# Mutating an antibody against a TNT-related glycohydrolase toxin

The surface this antibody covers combines glycine-rich loops, exposed arginines and a C-terminal strand. It belongs to a glycohydrolase toxin TNT-related protein from Actinomycetes, possibly a single domain of it. All structures and binding effects described here were computed, not measured.

Target: DASAWLQKLGVPREYRKEALQSFQPGTVSLEVAGSAQYGLRFFGGGSEALGRYITPNLPATRSDLALPSVNTMERLAQFRITEGSEYISGRVGPNFGYPGGGIQYYVPDPNVLVRVE

Starting Fv: VH: QVQLVQSGAEVAKPGTSVKLSCKASGYNFTNYNMQWVKQRPGQGLEWIGTIDPYDGRTGYAQKFQGKATLTADKSSKTVYMHLSSLASEDSAVYYCARRIDDEYGYPDYWGQGTSVTVSS VL: DIVMTQSHLSMSTSLGDPVSITCKASQDIYKYLAWYQQKPGQSPRRLIYSASYRDIGVPDRFTGSGAGTDFTFTISSVQAEDLAVYYCQQNYDESSTFGGGTKLEIK

Structure prediction before any mutation:
């Protein structure tokens, strides 16, 4: 139950609907970060490097990640998820006129992300 | 437990410069941009600029290009703002603030503000 | 830089009444707008992000609405602790400009 996982991960009740809607139904799983768990984030414009959503693999397009125009995607950051941290993995749902379908990790506690080269 | 502690009040003569500091604690310093905001007495908030402490990249409002310079020191977890060529309109309270991406609904954090007085 | 305009410098209201504060952007900023509260002698505090979403811990009497260029911030039932200056800020581009502020006063 993805909603129960969000509660366990400390996501406030007010925001759980938005988080669930960011994924295609039936594609989500609760994961535990290993010693080498990484994700990438496109950013730029009004979007900053740190965010709750990161993607494990390239290539990835605006369409795959369903990213809004505020994010110019001109820069790329890499984050390591602190070993032992729980996160949600799944397929990006439709948003902002894009179909999604890429893989994303949802990491609700920004304190478990460490920006790396 | 997140804290932004700003340096003390400054009194300066016109044409000189000052360097203000904002020391961060309680969070991963290089993950978050630090913003600076100016507020003249009885006036509104003006955005000055931002710095990414990870790589030192900055962005400034057009009005503050050449007036303000932001730097960061990872080892001390401190952001600095240098204000050059001080004039009476630079007399204000200056805030640092840690902004989180709009994708989160976490509270923002602000320093207590530093008063700068440029006396003629 | 994107100019943010709050047309009213101040507004008066009575305790318990609703109040709405407006903000206009010089260009389409979609939903990328925040609302801040600053009480006398204090640092600002963000209440609303993405035009309509409340930050954690913000009472539900505070709401935001709008998109594009026209935005509204509403307090459904004004309380004494709501006396403050309210600012909008665009977050569409890196420059993050503020509106001029609207002071809320009690009659």
């Amino acid at each position: 139950d993805a909603s129960a996982w969000l509660q366990k991960l400390g996501v406030p009740r007010e925001y759980r609907k938005e988080a669930l809607q960011s994924f295609q139904p039936g594609t989500v799983s609760l994961e535990v970060a290993g010693s080498a768990q990484y994700g990438l984030r496109f950013f730029g414009g009004g979007s900053e490097a740190l965010g709750r959503y990161i993607t494990p693999n390239l290539p990835a397009t605006r369409s795959d990640l369903a990213l809004p125009s505020v994010n110019t995607m001109e820069r790329l950051a890499q984050f390591r998820i602190t070993e032992g941290s729980e996160y949600i993995s799944g397929r990006v749902g439709p948003n902002f006129g894009y179909p999604g379908g890429g893989i994303q990790y949802y990491v609700p506690d920004p304190n478990v992300l460490v920006r790396v080269e | 437990q997140v804290q932004l502690v700003q340096s003390g009040a400054e009194v300066a003569k016109p044409g000189t410069s000052v360097k203000l500091s904002c020391k961060a604690s309680g969070y991963n310093f290089t993950n978050y941009n630090m913003q600076w905001v100016k507020q003249r007495p009885g006036q509104g908030l003006e955005w000055i600029g931002t710095i990414d402490p990870y790589d030192g990249r900055t962005g400034y409002a057009q009005k503050f290009q050449g007036k303000a310079t932001l730097t960061a020191d990872k080892s001390s977890k401190t952001v600095y703002m240098h204000l050059s060529s001080l004039a009476s309109e630079d007399s204000a309270v200056y805030y640092c603030a840690r902004r989180i991406d709009d994708e989160y609904g976490y509270p923002d954090y602000w320093g207590q503000g530093t008063s700068v007085t440029v006396s003629s | 830089d994107i100019v943010m305009t709050q047309s009213h410098l101040s507004m008066s209201t009575s305790l318990g009444d609703p109040v709405s504060i407006t903000c206009k952007a010089s260009q389409d900023i979609y939903k990328y707008l925040a609302w801040y509260q600053q009480k006398p002698g204090q640092s600002p505090r963000r209440l609303i992000y993405s035009a309509s979403y409340r930050d954690i811990g913000v009472p539900d009497r505070f709401t935001g609405s709008g998109a594009g260029t026209d935005f509204t911030f509403t307090i459904s039932s004004v309380q004494a602790e709501d006396l403050a200056v309210y600012y909008c800020q665009q977050n569409y581009d890196e420059s993050s400009t503020f509106g001029g502020g609207t002071k809320l006063e009690i009659k």

HC and LC denote the antibody's heavy and light chains, each numbered sequentially. Every variant was built on the current lead, initially the starting Fv, and compared with it.

## HC Glu103→Asp

HC Glu103, in CDR-H3, had no stable contact with the target. The variant scored level with the current lead and was not kept. Aspartate formed a salt bridge with target Arg52, but the energy spent stripping water from both charges may have cancelled the gain.

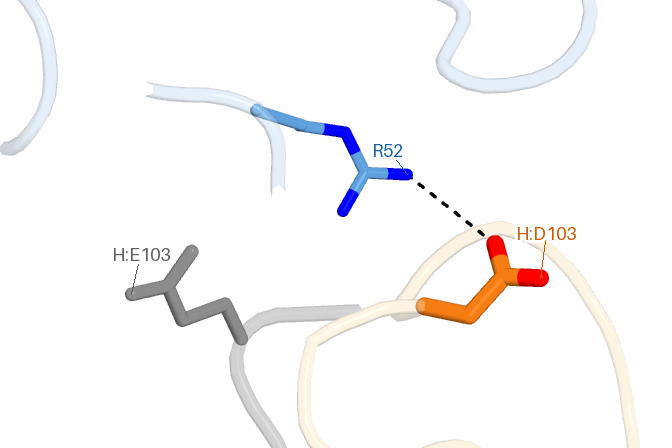
HC Glu103→Asp with target Arg52, the old binder overlaid on the new pose (old side chain gray, new orange, target blue). These views use one predicted model apiece and draw its polar contacts as dashes; the text follows the consensus of the predictions, so the two can differ.

## HC Tyr32→Leu + LC Tyr92→Phe

HC Tyr32, in CDR-H1, packed against target Leu50. LC Tyr92, in CDR-L3, lay against target Val70 and shared a backbone hydrogen bond with Gly46. The modelled interface deteriorated sharply. All these contacts survived, so they do not explain the drop, and neither mutation can be blamed individually.

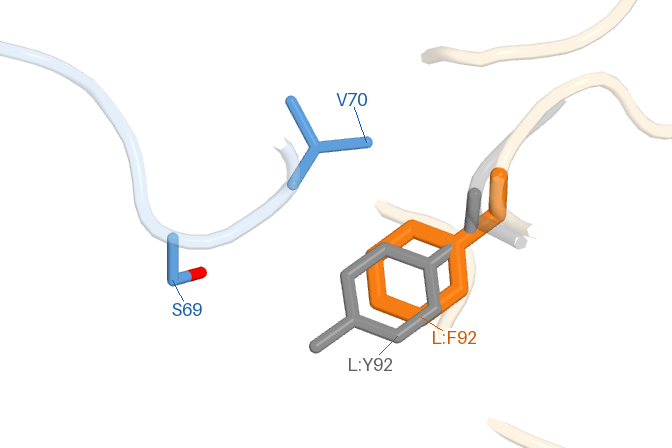
LC Tyr92→Phe with target Ser69 and Val70.

## HC Tyr32→Phe

This mutation removed only the hydroxyl from the ring resting on target Leu50. The variant scored far below the current lead. Its binding pose was too uncertain to interpret. The hydroxyl may matter, since it hydrogen-bonded to target Asn111 in the HC Asp103 model, though not in the starting one.

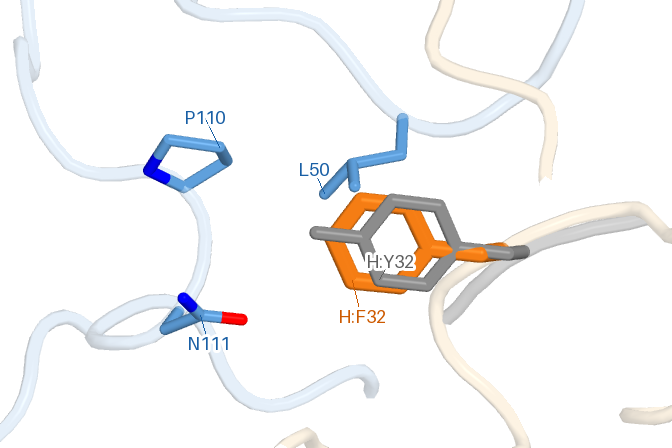
HC Tyr32→Phe with target Leu50, Pro110 and Asn111.

## LC Glu94→Asp

LC Glu94, in CDR-L3, grazed target Gly45 and Gly46. With aspartate there, the modelled interface deteriorated. The shorter residue brushed only Gly45, suggesting that reach matters, although such faint contacts are thin evidence.

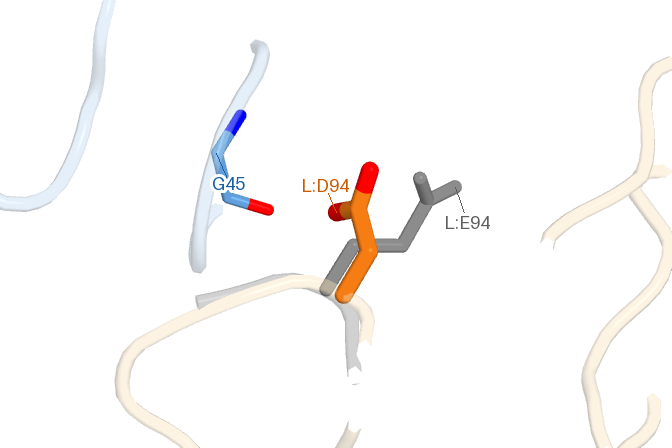
LC Glu94→Asp with target Gly45.

## HC Arg99→Leu + HC Gly105→Asn

In CDR-H3, Arg99 formed a salt bridge with target Glu48, while Gly105 skimmed target Tyr15. The pair scored below the current lead. Leucine hardly reached Glu48, and asparagine only brushed target Arg52. The lost charge pairing is a plausible cause, but replacing glycine could also have strained the loop.

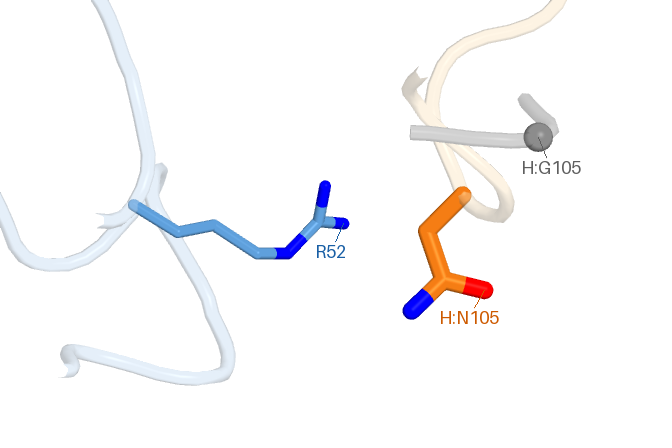
HC Gly105→Asn with target Arg52, the old binder overlaid on the new pose.

## LC Tyr30→Leu

LC Tyr30, in CDR-L1, made glancing contact with target Ser69. The leucine variant scored below the current lead. That light touch remained, while elsewhere HC Tyr54 lost a hydrogen bond to the target Val116 backbone and the HC Tyr104 backbone gained one to target Arg52. Any effect was probably indirect.

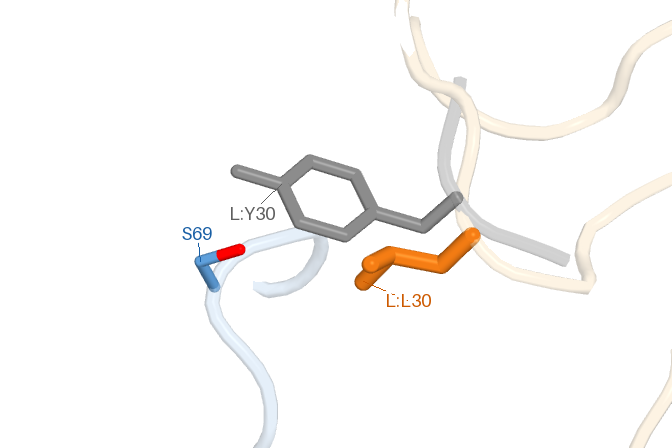
LC Tyr30→Leu with target Ser69.

## HC Asn33→Tyr

HC Asn33, in CDR-H1, sat against target Glu48. Tyrosine made the modelled interface deteriorate severely. No reliable pose emerged, but a large ring may simply not fit where the small amide met the glutamate.

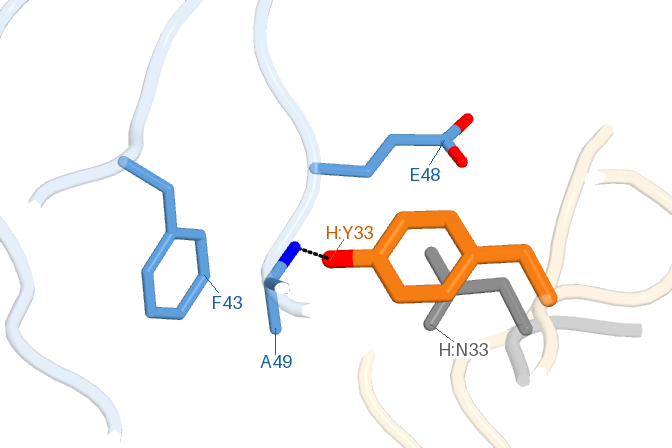
HC Asn33→Tyr with target Phe43, Glu48 and Ala49.

## HC Arg99→Tyr

Here the salt-bridge partner of target Glu48 was replaced on its own. The result scored far below the current lead, and the model could not place the antibody with confidence. Both replacements tried at this position removed the positive charge, which suggests that Glu48 needs its counter-charge.

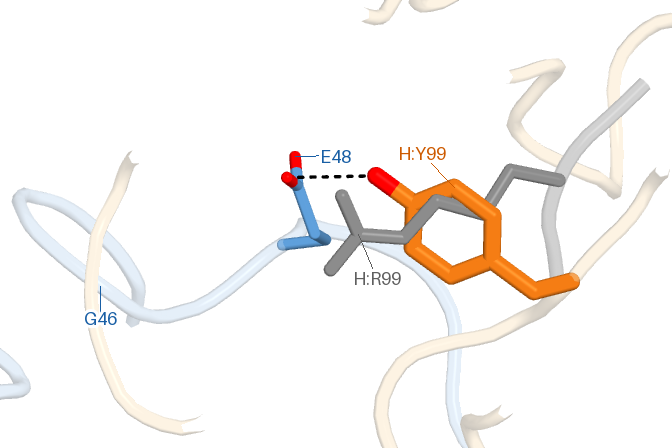
HC Arg99→Tyr with target Gly46 and Glu48.

## HC Tyr104→Asp + LC Tyr32→Asn

HC Tyr104, in CDR-H3, packed against target Gly51 and Arg52 and hydrogen-bonded to the Arg52 backbone. LC Tyr32, in CDR-L1, covered target Val70. A steep deterioration of the modelled interface followed. The pose was unreliable; two small polar residues probably could not replace the rings' packing, though their separate effects are unknown.

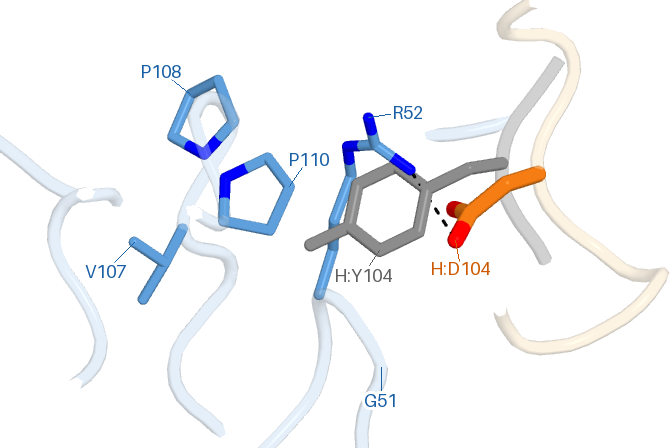
HC Tyr104→Asp with target Gly51, Arg52, Val107, Pro108 and Pro110.

## HC Glu103→Tyr

HC Glu103, still without a steady partner, was exchanged for an aromatic residue. This variant scored far below the current lead. It gave no trustworthy pose. Since aspartate was tolerated, the position may need an acid near target Arg52, or lack room for a ring.

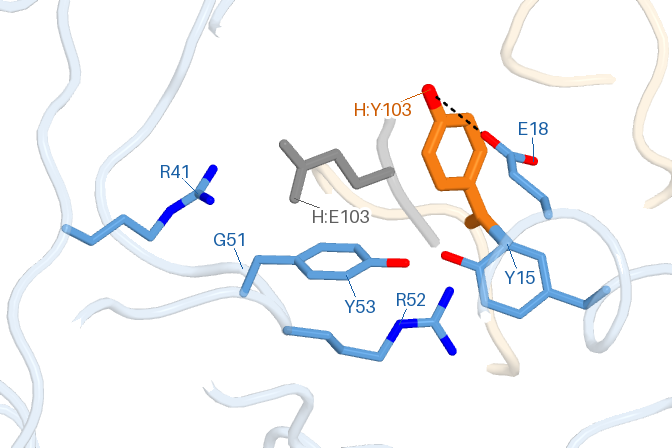
HC Glu103→Tyr with target Tyr15, Glu18, Arg41, Gly51, Arg52 and Tyr53.

## HC Arg57→Tyr

HC Arg57, in CDR-H2, lay against target Arg75, bringing two positive charges together. The modelled interface improved greatly, and this variant became the current lead. Tyrosine kept the packing on Arg75, presumably relieving the repulsion while offering a ring suited to arginine's flat, charged end. New hydrogen bonds also linked HC Tyr32 to target Asn111 and the HC Tyr104 backbone to target Arg52.

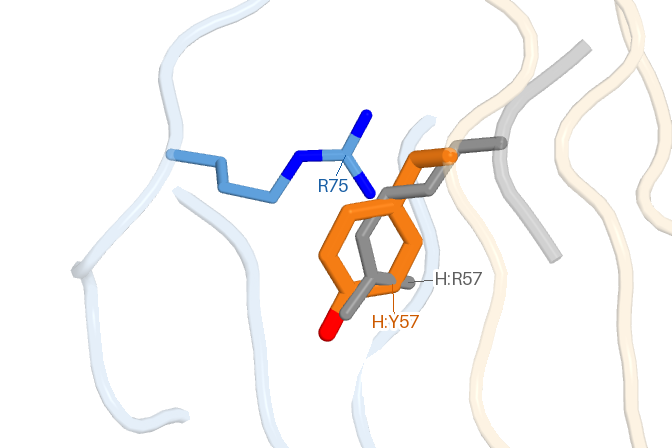
HC Arg57→Tyr with target Arg75.

## LC Asp93→Tyr

LC Asp93, in CDR-L3, lightly touched target Gly45 and Gly46. With tyrosine, the variant scored far below the current lead. The ring packed on target Val70, and LC Tyr30 reached target Phe96. However, LC Tyr32 lost Val70, HC Tyr106 lost target Arg52, and HC Tyr54 lost its bond to target Val116. The new ring seems to have displaced an existing contact and unsettled others.

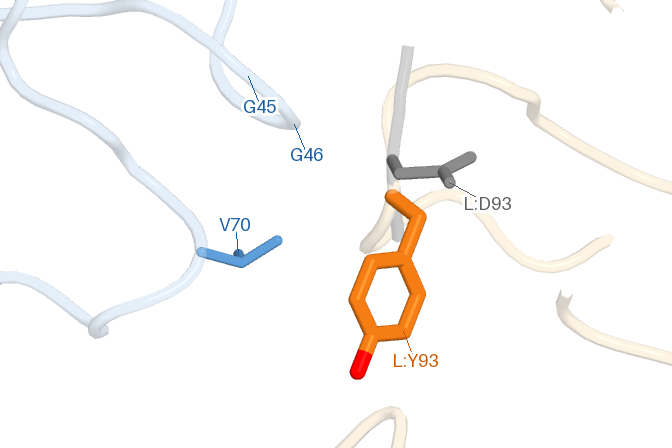
LC Asp93→Tyr with target Gly45, Gly46 and Val70.

## LC Asn91→Lys + LC Asp93→Glu

Both CDR-L3 residues were peripheral, with Asn91 grazing target Gly46 and Val70, and Asp93 grazing Gly45 and Gly46. The pair scored above the current lead and replaced it, with HC Tyr57 retained.

The new residues touched the target just as lightly. Elsewhere, LC Glu94 gained a backbone hydrogen bond with target Gly45, HC Asn33 bonded to target Glu48, and HC Tyr104 bonded to target Tyr106, while HC Tyr106 left target Arg52. The pair may have reseated the loops, but neither mutation can take sole credit.

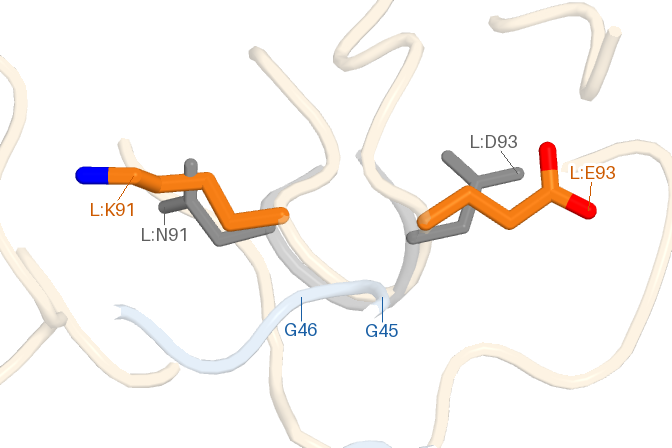
LC Asn91→Lys + LC Asp93→Glu with target Gly45 and Gly46.

## HC Tyr104→Gln + LC Lys91→Asn

HC Tyr104 now packed against target Pro12, Tyr15 and Arg52, with hydrogen bonds to Arg52 and Tyr106. LC Lys91, reverted here, skimmed target Gly46 and Val70. The modelled interface deteriorated. Glutamine lost the Pro12 contact and the Arg52 bond, while HC Asn33 and HC Asp101 lost hydrogen bonds to target Glu48. The missing ring is a plausible cause, but the reversion may have contributed.

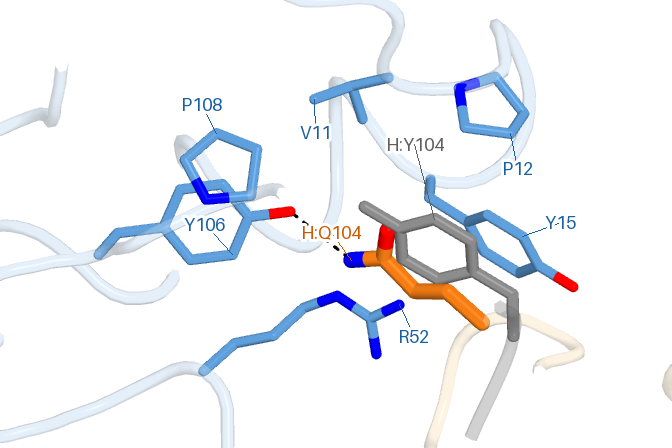
HC Tyr104→Gln with target Val11, Pro12, Tyr15, Arg52, Tyr106 and Pro108.

## What this target wants from a binder

The best design carried HC Arg57→Tyr + LC Asn91→Lys + LC Asp93→Glu. It scored far above the starting Fv, with a confidently predicted interface.

Final Fv: VH: QVQLVQSGAEVAKPGTSVKLSCKASGYNFTNYNMQWVKQRPGQGLEWIGTIDPYDGYTGYAQKFQGKATLTADKSSKTVYMHLSSLASEDSAVYYCARRIDDEYGYPDYWGQGTSVTVSS VL: DIVMTQSHLSMSTSLGDPVSITCKASQDIYKYLAWYQQKPGQSPRRLIYSASYRDIGVPDRFTGSGAGTDFTFTISSVQAEDLAVYYCQQKYEESSTFGGGTKLEIK

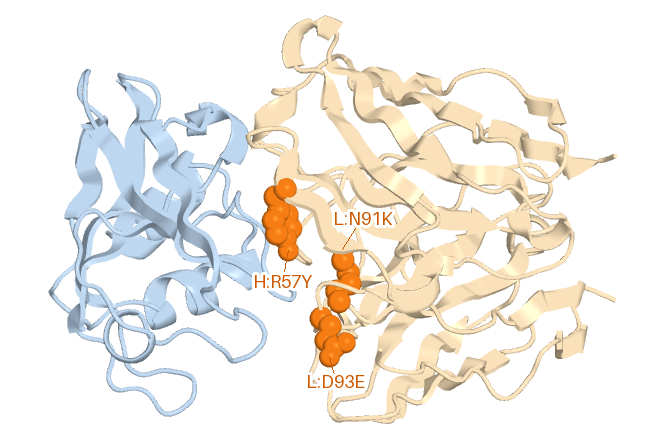
The final complex, with the target pale blue, the antibody pale orange and the mutated side chains as orange spheres.

The predictions favor complementary charges. In the final model, HC Asp52 paired with target Arg75 and Arg115, HC Asp55 with Arg75, HC Asp101 with Arg41, and HC Glu103 with Arg52. Target Glu48 was best served by positive HC Arg99 and small, polar HC Asn33. HC Asn31 and Tyr54, never mutated, hydrogen-bonded to the backbone at the target's C-terminal end.

They also favor tyrosine at HC 57 against target Arg75 and at HC 32 against Leu50. On evidence from paired mutations only, rings appear worth keeping at HC 104, by target Pro12, Tyr15 and Arg52, and at LC 32 and 92, by Val70. LC Lys91 and Glu93 are supported as a pair.

The models argue against a positive charge facing target Arg75, against introducing tyrosine at HC 33, 99 or 103 or LC 93, and against shrinking LC Tyr30 or Glu94, however slight their contacts look.